# Mutating a nanobody against a Lactobacillus Txe/YoeB toxin

The target is a Txe/YoeB family addiction module toxin from Lactobacillus, and the sequence used here may be a single domain of the protein.

Target sequence: MDLIWTDRAWNEYLTWYSKGESKIVKRINKLIEDIKRHPYTGIGRPEGMQKDSQHRWARRVTHSDRLVYCIEDHRLVIYSCMTHYEGFKNDK

The site is a mostly helical surface near the toxin's N-terminus, with a strand along one edge. The binder is a nanobody (VHH) of 119 residues.

Starting design: QVQLQESGGGLVQAGGSLRLSCAASGILVSTFLAAWYRQTPGKQRERIAIILPDGRAFYVDSVKGRFTISRDDAKNTMYLQMNSLIPEDTAVYYCNLEKLRPGGITDFWGRGTQVTVSS

In silico complex, binder last:
């Protein structure tokens, strides 16, 4: 299964890395490997996003941060892995 | 061929300042995570400052407020401005360029430059 990162998701991953949040980076990696084995069950309390036309799912990264993903055409697409509460904007 | 060349190290009195430079050839610094590491004898090398392609910078607590990482894209060079130096800052300083990708990390290292802070 191919892994695809959106620009937003990859920038958020690099931000975790650059802040020195090694446990969070390892957590995200573990979640991705778990998703590849069983996309809709497993660690991080998998939950389908209600009314989402792209059929996206979420897993918990921290108390307040989620890994948002979907499976399409045998590809795992990561849409985001960080949630910001202090005036950050969205992106794509 | 990729080369990283540090300069600006040396001996300085406590309370003084130094500016380290890392000039790159064969690659564009602006496309990498650019970082400074330091190592004292008997200890592991530690990353003390990093600057992202978008210009955001992060520091470890022991240097925050005293050191500033920066980048000059026209000169393809990154810098570390070191102010209010203390003897505990004595170390070999290394520049590092990293590119993360899903399959791993590609990185390049300088040879290191000695900084010695005398009391």
């Amino acid at each position: 299964m191919d892994l695809i990162w959106t620009d937003r998701a990859w920038n958020e991953y690099l931000t975790w890395y650059s802040k020195g949040e090694s446990k969070i980076v390892k957590r995200i990696n573990k979640l991705i490997e778990d998703i590849k084995r069983h996309p809709y069950t497993g660690i991080g309390r998998p939950e389908g996003m209600q009314k989402d036309s792209q059929h996206r799912w979420a897993r918990r990264v921290t108390h307040s941060d989620r890994l948002v993903y979907c499976i399409e055409d045998h590809r795992l697409v990561i849409y985001s892995c960080m949630t910001h509460y202090e005036g950050f904007k969205n992106d794509k | 061929q990729v080369q990283l060349q540090e300069s600006g190290g040396g001996l300085v009195q406590a309370g003084g300042s130094l500016r380290l430079s890392c000039a790159a050839s064969g690659i564009l610094v602006s496309t990498f995570l650019a970082a400074w590491y330091r190592q004292t004898p008997g200890k592991q090398r530690e990353r003390i400052a990093i600057i992202l392609p978008d210009g955001r910078a992060f520091y470890v607590d022991s240097v925050k407020g005293r050191f500033t990482i920066s980048r000059d894209d026209a000169k393809n060079t990154m810098y570390l401005q070191m102010n209010s130096l203390i003897p505990e800052d004595t170390a070999v300083y290394y520049c590092n360029l990293e590119k993360l990708r899903p399959g791993g990390i590609t990185d390049f290292w300088g040879r290191g430059t000695q900084v010695t802070v005398s009391s």

Numbering runs sequentially along each chain, without an antibody scheme. All structures and changes in binding described here come from a computational model, and none is measured.

In the starting model, the nanobody's CDR1 and CDR3 meet the toxin's Tyr17, and CDR3 reaches on to the toxin's Leu14, Trp10 and Trp5. CDR2 lies over the toxin's Thr15, Ser18 and Lys19, while framework Arg47 hydrogen bonds to the helix backbone. Each candidate is made from the running best and compared with it. Mutated residues always belong to the nanobody.

## Leucine in place of Ile105

Ile105, in CDR3, only grazes the toxin's Tyr17. With leucine there, predicted binding is sharply reduced, and the starting design remains the running best.

The model finds no reliable binding mode for this candidate. Leucine has the same size as isoleucine but branches farther from the backbone, which might affect the loop's shape. So faint a contact does not explain so large a loss.

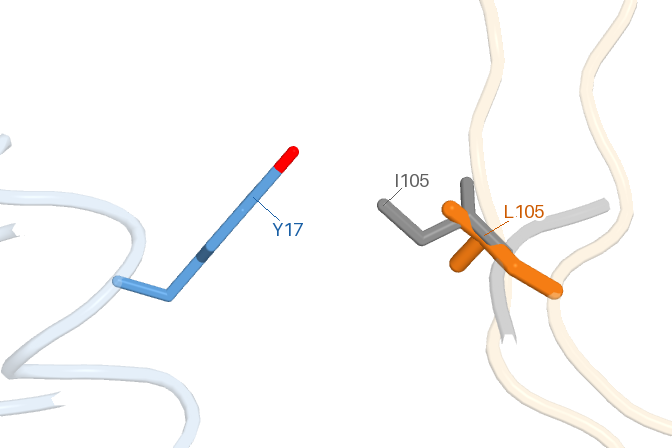
Leucine in place of Ile105, overlaid on the earlier pose near the toxin's Tyr17, with the old side chain gray, the new one orange and target residues blue. Each close-up shows one of several predicted models, with close polar atoms joined by dashes; some don't hold up in repeat predictions, and the text doesn't count them.

## Threonine in place of Arg56, glutamine in place of Glu98, phenylalanine in place of Leu100

Arg56 in CDR2 hydrogen bonds to the toxin's Thr15. In CDR3, Glu98 hydrogen bonds to and rests against the toxin's Tyr17, and Leu100 lies on the toxin's Trp10, Leu14 and Tyr17. Together the mutations leave predicted binding greatly reduced, so none is kept.

No dependable complex emerges. Threonine may be too short to replace arginine's bond, and a rigid phenyl ring may not fit where leucine does, but the effects cannot be separated.

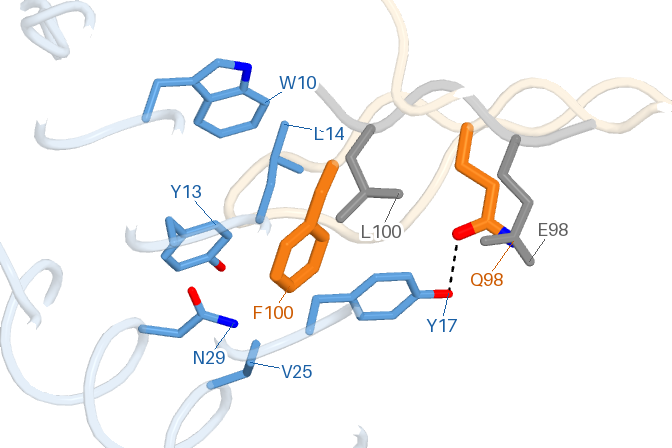
Phenylalanine in place of Leu100 and glutamine in place of Glu98, with the toxin's Trp10, Tyr13, Leu14, Tyr17 and Asn29.

## Glutamine in place of Arg56, alanine in place of Phe58, tryptophan in place of Leu100

This candidate also changes the bond donor Arg56 and the nonpolar Leu100, along with Phe58, which covers the toxin's Ser18 and Lys19 from CDR2. Predicted binding is heavily reduced, and the candidate is dropped.

Its placement on the toxin is uncertain. Alanine removes a broad packing surface while tryptophan adds considerable bulk against the helix, and either could plausibly upset the fit.

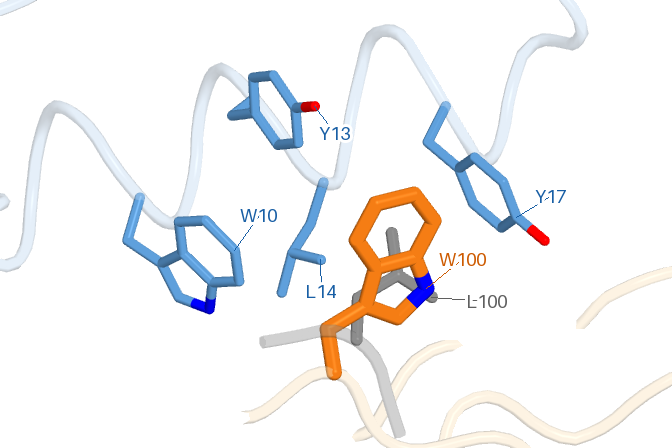
Tryptophan in place of Leu100, overlaid on the earlier pose beside the toxin's Trp10, Tyr13, Leu14 and Tyr17.

## Tyrosine in place of Asp54 and Arg56, leucine in place of Phe58

These mutations all fall in CDR2, where Asp54 brushes the toxin's Asn11, Arg56 bonds to its Thr15, and Phe58 covers its Ser18 and Lys19. The result is much reduced predicted binding, and the starting design stays.

The model cannot settle on a pose. Large rings replacing charged side chains could crowd the loop, though the smaller residue at 58 may also contribute.

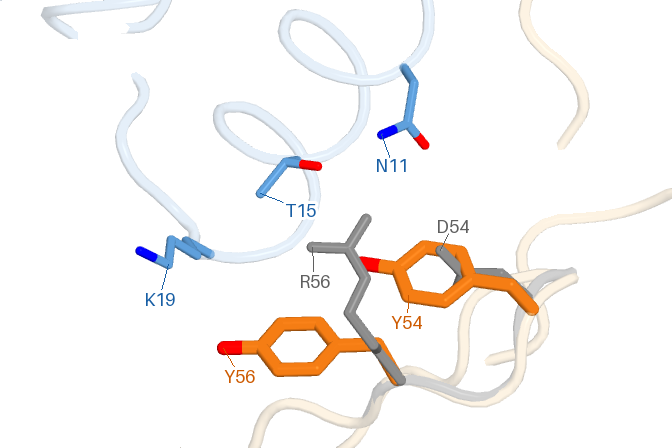
Tyrosine in place of Asp54 and Arg56, overlaid on the earlier pose with the toxin's Asn11, Thr15 and Lys19.

## Threonine in place of Leu33

Leu33, in CDR1, presses against the ring of the toxin's Tyr17. This mutation alone leaves predicted binding far reduced, and it is not carried forward.

There is no trustworthy pose to inspect. Threonine is shorter and more polar than leucine, so it probably offers the ring less nonpolar surface.

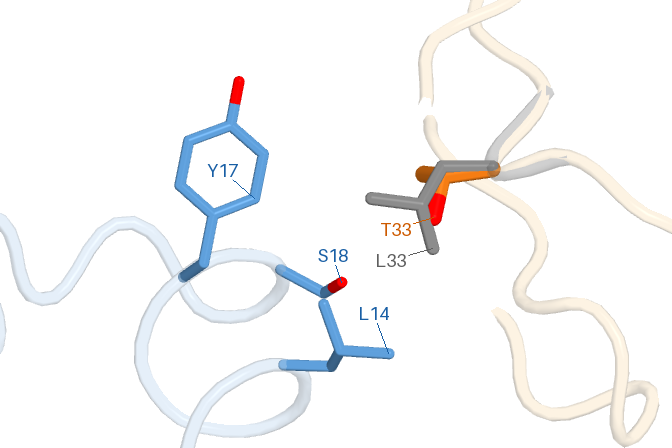
Threonine in place of Leu33, overlaid on the earlier pose near the toxin's Leu14, Tyr17 and Ser18.

## Alanine in place of Leu33, tyrosine in place of Leu52, threonine in place of Leu100

Leu33 meets the toxin's Tyr17, Leu52 in CDR2 meets its Ser18, and Leu100 spans its Trp10, Leu14 and Tyr17. Without these leucines, predicted binding is severely reduced, and the running best does not change.

The candidate has no convincing docked position. Shortening residues 33 and 100 likely strips packing from around the toxin's Tyr17, while the part played by Tyr52 is unknown.

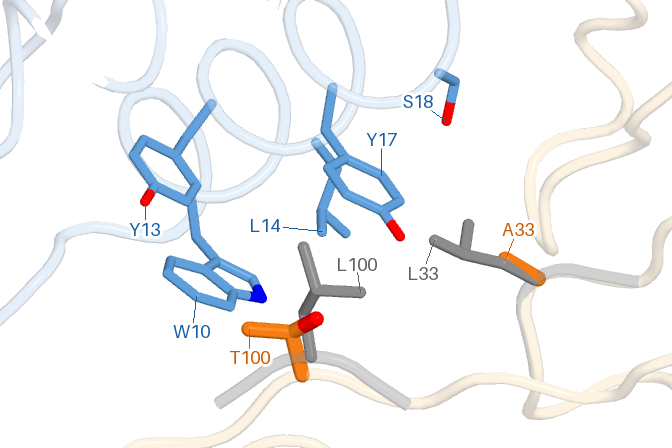
Threonine in place of Leu100 and alanine in place of Leu33, overlaid on the earlier pose with the toxin's Trp10, Tyr13, Leu14, Tyr17 and Ser18.

## Isoleucine in place of Leu33

Here the residue lying against the toxin's Tyr17 is exchanged for its isomer. Predicted binding is again sharply reduced, so Leu33 stays.

The model gives no reliable complex, although size and hydrophobicity are preserved. Isoleucine and threonine both branch at the beta carbon, which suggests that this position depends on leucine's shape, with its bulk held farther from the backbone.

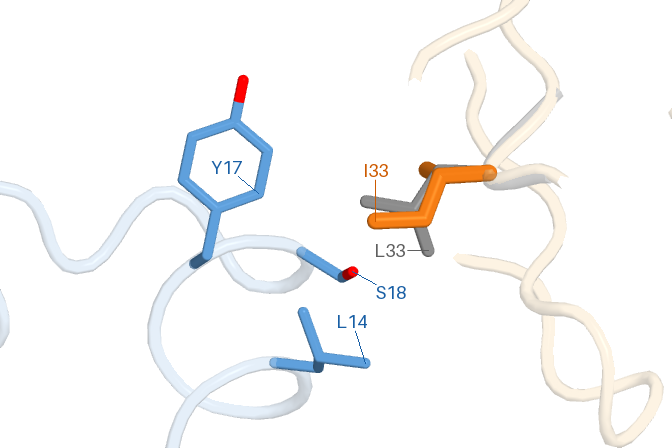
Isoleucine in place of Leu33, overlaid on the earlier pose beside the toxin's Leu14, Tyr17 and Ser18.

## Arginine in place of Thr31, asparagine in place of Asp54, isoleucine in place of Glu98

Thr31 in CDR1 has no consistent contact with the toxin. Asp54 skims the toxin's Asn11, and Glu98 both bonds to and packs against its Tyr17. Predicted binding is clearly improved, and this candidate becomes the running best.

Ile98 keeps the packing against the toxin's Tyr17 without the hydrogen bond, Asn54 settles against its Asn11, and Arg31 makes no lasting contact. The nanobody's Leu33 and Leu52 now reach the toxin's Leu14, and its Ile50 reaches the toxin's Tyr17. Meanwhile Leu52 leaves the toxin's Ser18, Arg56 loses its bond to the toxin's Thr15, and Arg47 loses its bond to the backbone of the toxin's Tyr17.

Better nonpolar packing and the removal of acidic groups that are costly to bury may outweigh the lost bonds. No mutation can be credited individually.

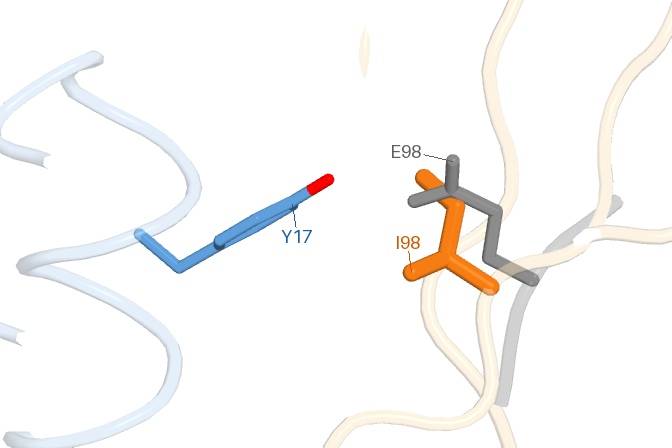
Isoleucine in place of Glu98, next to the toxin's Tyr17.

## Tyrosine in place of Phe58

In the new running best, Phe58 lies across the toxin's Thr15, Ser18 and Lys19. Adding a hydroxyl leaves predicted binding essentially unchanged, and phenylalanine is retained.

Tyr58 still covers the toxin's Ser18 and Lys19, but leaves its Thr15 and forms no hydrogen bond to the target. The shared aromatic ring seems to do the work.

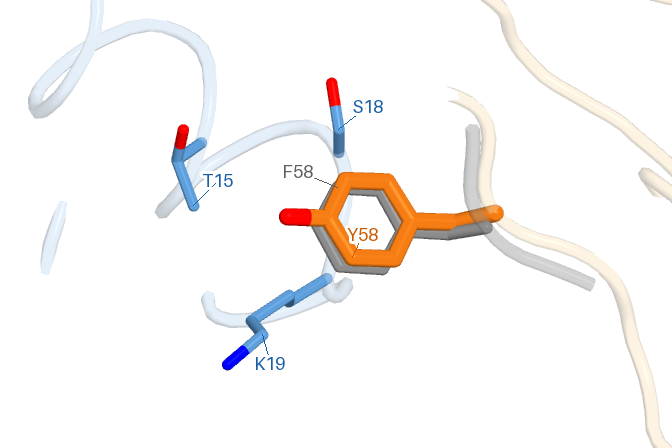
Tyrosine in place of Phe58, with the toxin's Thr15, Ser18 and Lys19.

## Arginine in place of Leu100, glycine in place of Pro102, alanine in place of Ile105

Leu100 now rests on the toxin's Tyr13, Leu14 and Tyr17. Pro102 sits against the toxin's Trp5 and makes a backbone hydrogen bond to its Asn29, and Ile105 packs against its Tyr17. With these CDR3 mutations predicted binding is greatly reduced, and they are discarded.

No pose is predicted with confidence. Arginine brings charge to a nonpolar patch, glycine loosens the loop and alanine gives up packing, so there are several possible causes.

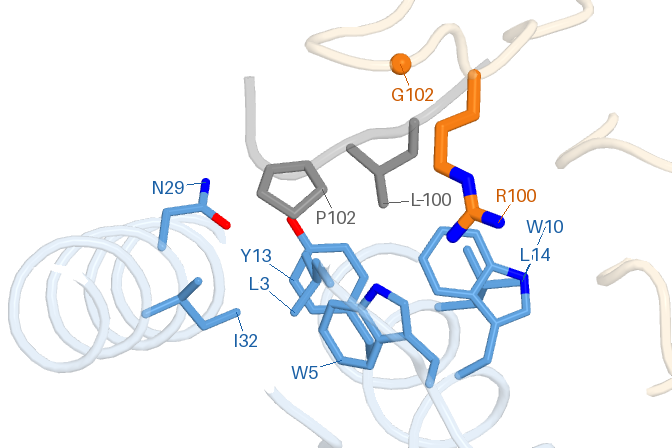
Arginine in place of Leu100 and glycine in place of Pro102, overlaid on the earlier pose with the toxin's Trp5, Trp10, Tyr13, Leu14 and Asn29.

## Glutamate in place of Ile105

Ile105 makes a purely nonpolar contact with the toxin's Tyr17. With glutamate there, predicted binding is distinctly improved, making this the running best.

Glu105 still packs against that tyrosine and also hydrogen bonds to it. Elsewhere, Ile50 loses touch with the toxin's Tyr17, and Pro102 loses its backbone bond to the toxin's Asn29. The carboxylate probably gives the tyrosine's hydroxyl a partner, which neither isoleucine nor leucine can do. In effect, position 105 takes over the bonding role that Glu98 has in the starting design.

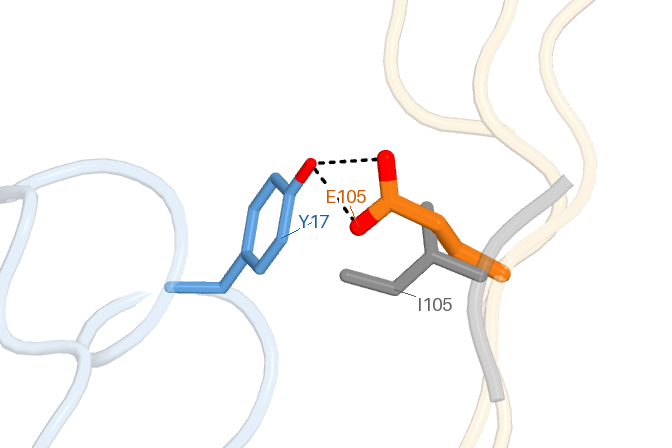
Glutamate in place of Ile105, beside the toxin's Tyr17.

## Alanine in place of Leu100

Leu100 bridges the toxin's Tyr13, Leu14 and Tyr17. Trimming it to alanine leaves predicted binding strongly reduced, so the leucine is kept.

Ala100 touches only the toxin's Tyr17. A methyl group apparently cannot fill the space against the rest of the patch. This candidate isolates position 100 and shows that its side chain matters in the model, though it does not establish why the earlier combinations fare poorly.

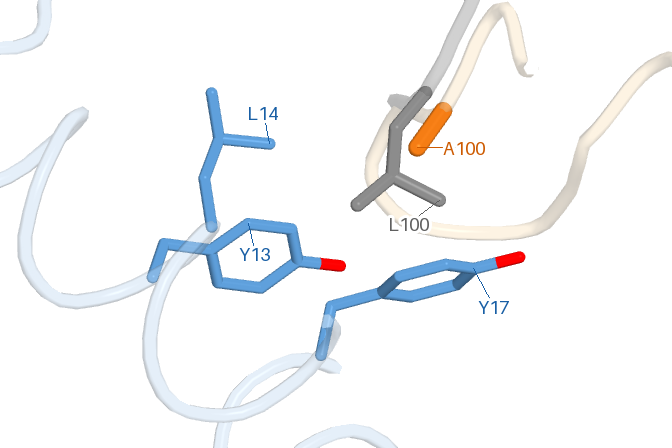
Alanine in place of Leu100, with the toxin's Tyr13, Leu14 and Tyr17.

## Tyrosine in place of Phe58, with Glu105 present

Phe58 still contacts the toxin's Thr15, Ser18 and Lys19 in this background. Predicted binding is about the same with tyrosine, and the running best stands.

Tyr58 again keeps the toxin's Ser18 and Lys19 and gives up its Thr15. Contacts appear between Ile50 and the toxin's Tyr17, Leu52 and its Ser18, and Pro102 and its Leu3. Additional contacts evidently need not mean a better prediction.

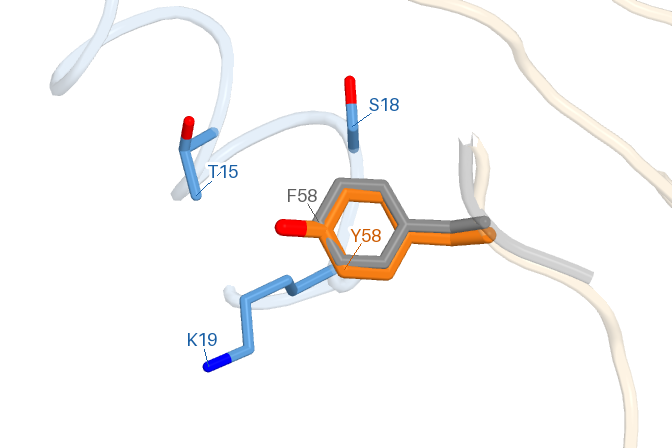
Tyrosine in place of Phe58, near the toxin's Thr15, Ser18 and Lys19.

## Tyrosine in place of Asn54, valine in place of Phe58 and Ile98

Asn54 rests on the toxin's Asn11, Phe58 on its Thr15, Ser18 and Lys19, and Ile98 on its Tyr17. This combination gives heavily reduced predicted binding and is set aside.

The model cannot place it reliably. The valines may leave gaps, and tyrosine may crowd position 54. Every candidate lacking an aromatic ring at 58 has fared badly, but always with other mutations present.

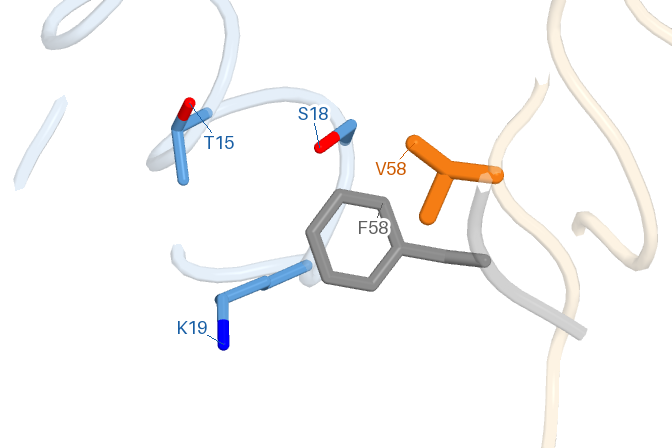
Valine in place of Phe58, with the toxin's Thr15, Ser18 and Lys19.

## Leucine in place of Ala34, valine in place of Lys99, isoleucine in place of Gly104

Neither Ala34 in CDR1 nor Lys99 and Gly104 in CDR3 holds a consistent contact with the toxin. Predicted binding is plainly improved, and all three mutations enter the running best.

The new side chains make no consistent target contact either. However, Arg31 gains a backbone hydrogen bond with the toxin's Trp10, Asn54 gains one with its Asn11, and Pro102 reaches its Leu3. The mutations may support the loops in a shape that suits the site, although the contacts cannot confirm this or say which one matters.

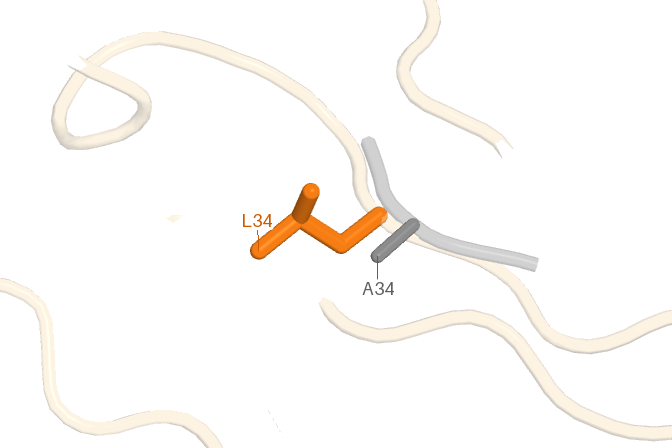
Leucine in place of Ala34, with no target residue close enough to be drawn.

## Phenylalanine in place of Leu33, tyrosine in place of Phe58, proline in place of Gly103

Leu33 lies against the toxin's Leu14 and Tyr17, and Phe58 against its Ser18 and Lys19. Gly103 in CDR3 lightly touches the toxin's Tyr13 and Asn29. Predicted binding is severely reduced, and the running best is retained.

No credible pose results. Tyr58 makes little difference on its own in earlier backgrounds, so the likelier causes are the bulk of Phe33 or the backbone restriction imposed by Pro103.

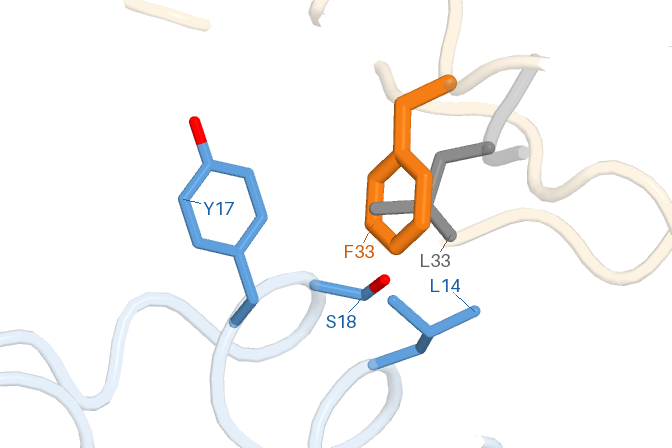
Phenylalanine in place of Leu33, with the toxin's Leu14, Tyr17 and Ser18.

## The resulting design and what the toxin asks of a binder

The best design overall carries Arg31, Leu34, Asn54, Ile98, Val99, Ile104 and Glu105. Its predicted binding is greatly improved over the start, and its interface is modelled with confidence.

Final design: QVQLQESGGGLVQAGGSLRLSCAASGILVSRFLLAWYRQTPGKQRERIAIILPNGRAFYVDSVKGRFTISRDDAKNTMYLQMNSLIPEDTAVYYCNLIVLRPGIETDFWGRGTQVTVSS

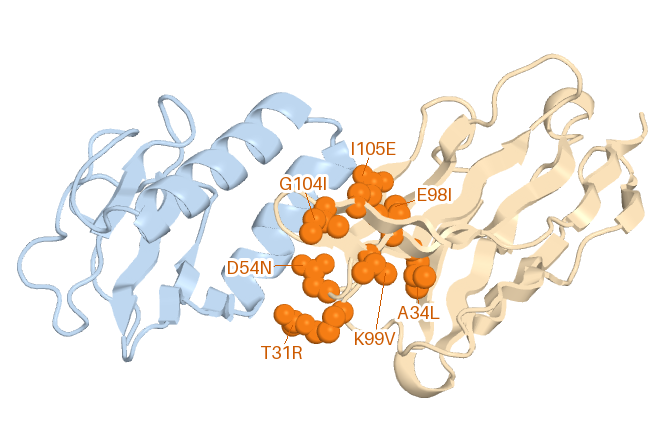
The whole final complex, with the toxin pale blue, the nanobody pale orange and side chains that differ from the start shown as orange spheres.

The predictions favor close aliphatic packing around the toxin's Leu14 and Tyr17. The nanobody's Leu33 and Leu100 touch both, and each has direct support from single mutations. Ile98 adds to the packing on that tyrosine, and Glu105 supplies a hydrogen bond partner. Beside this core, Leu52 and Pro53 cover the toxin's Leu14, and Pro102 reaches its Leu3, Trp5 and Asn29.

At the edges, the models favor an aromatic residue at 58 over the toxin's Ser18 and Lys19, with phenylalanine and tyrosine about equal. Polar contacts complete the interface, though none is tested in isolation: Arg31 forms a salt bridge with the toxin's Asp7, Asn54 bonds with its Asn11, and Arg47 bonds to the backbone of its Ser18. Arg56 ends up near the like charge of the toxin's Lys19, so it is not clearly an asset. Larger nonpolar residues at 34 and 104 with valine at 99 help as a group, apparently indirectly.

The predictions argue against beta-branched residues at 33, shrinking Leu100, and leucine at 105. More tentatively, since these appear only in combinations, they disfavor rings at 33, 54 or 100, charge at 100, losing the ring at 58, and replacing Pro102 or Gly103.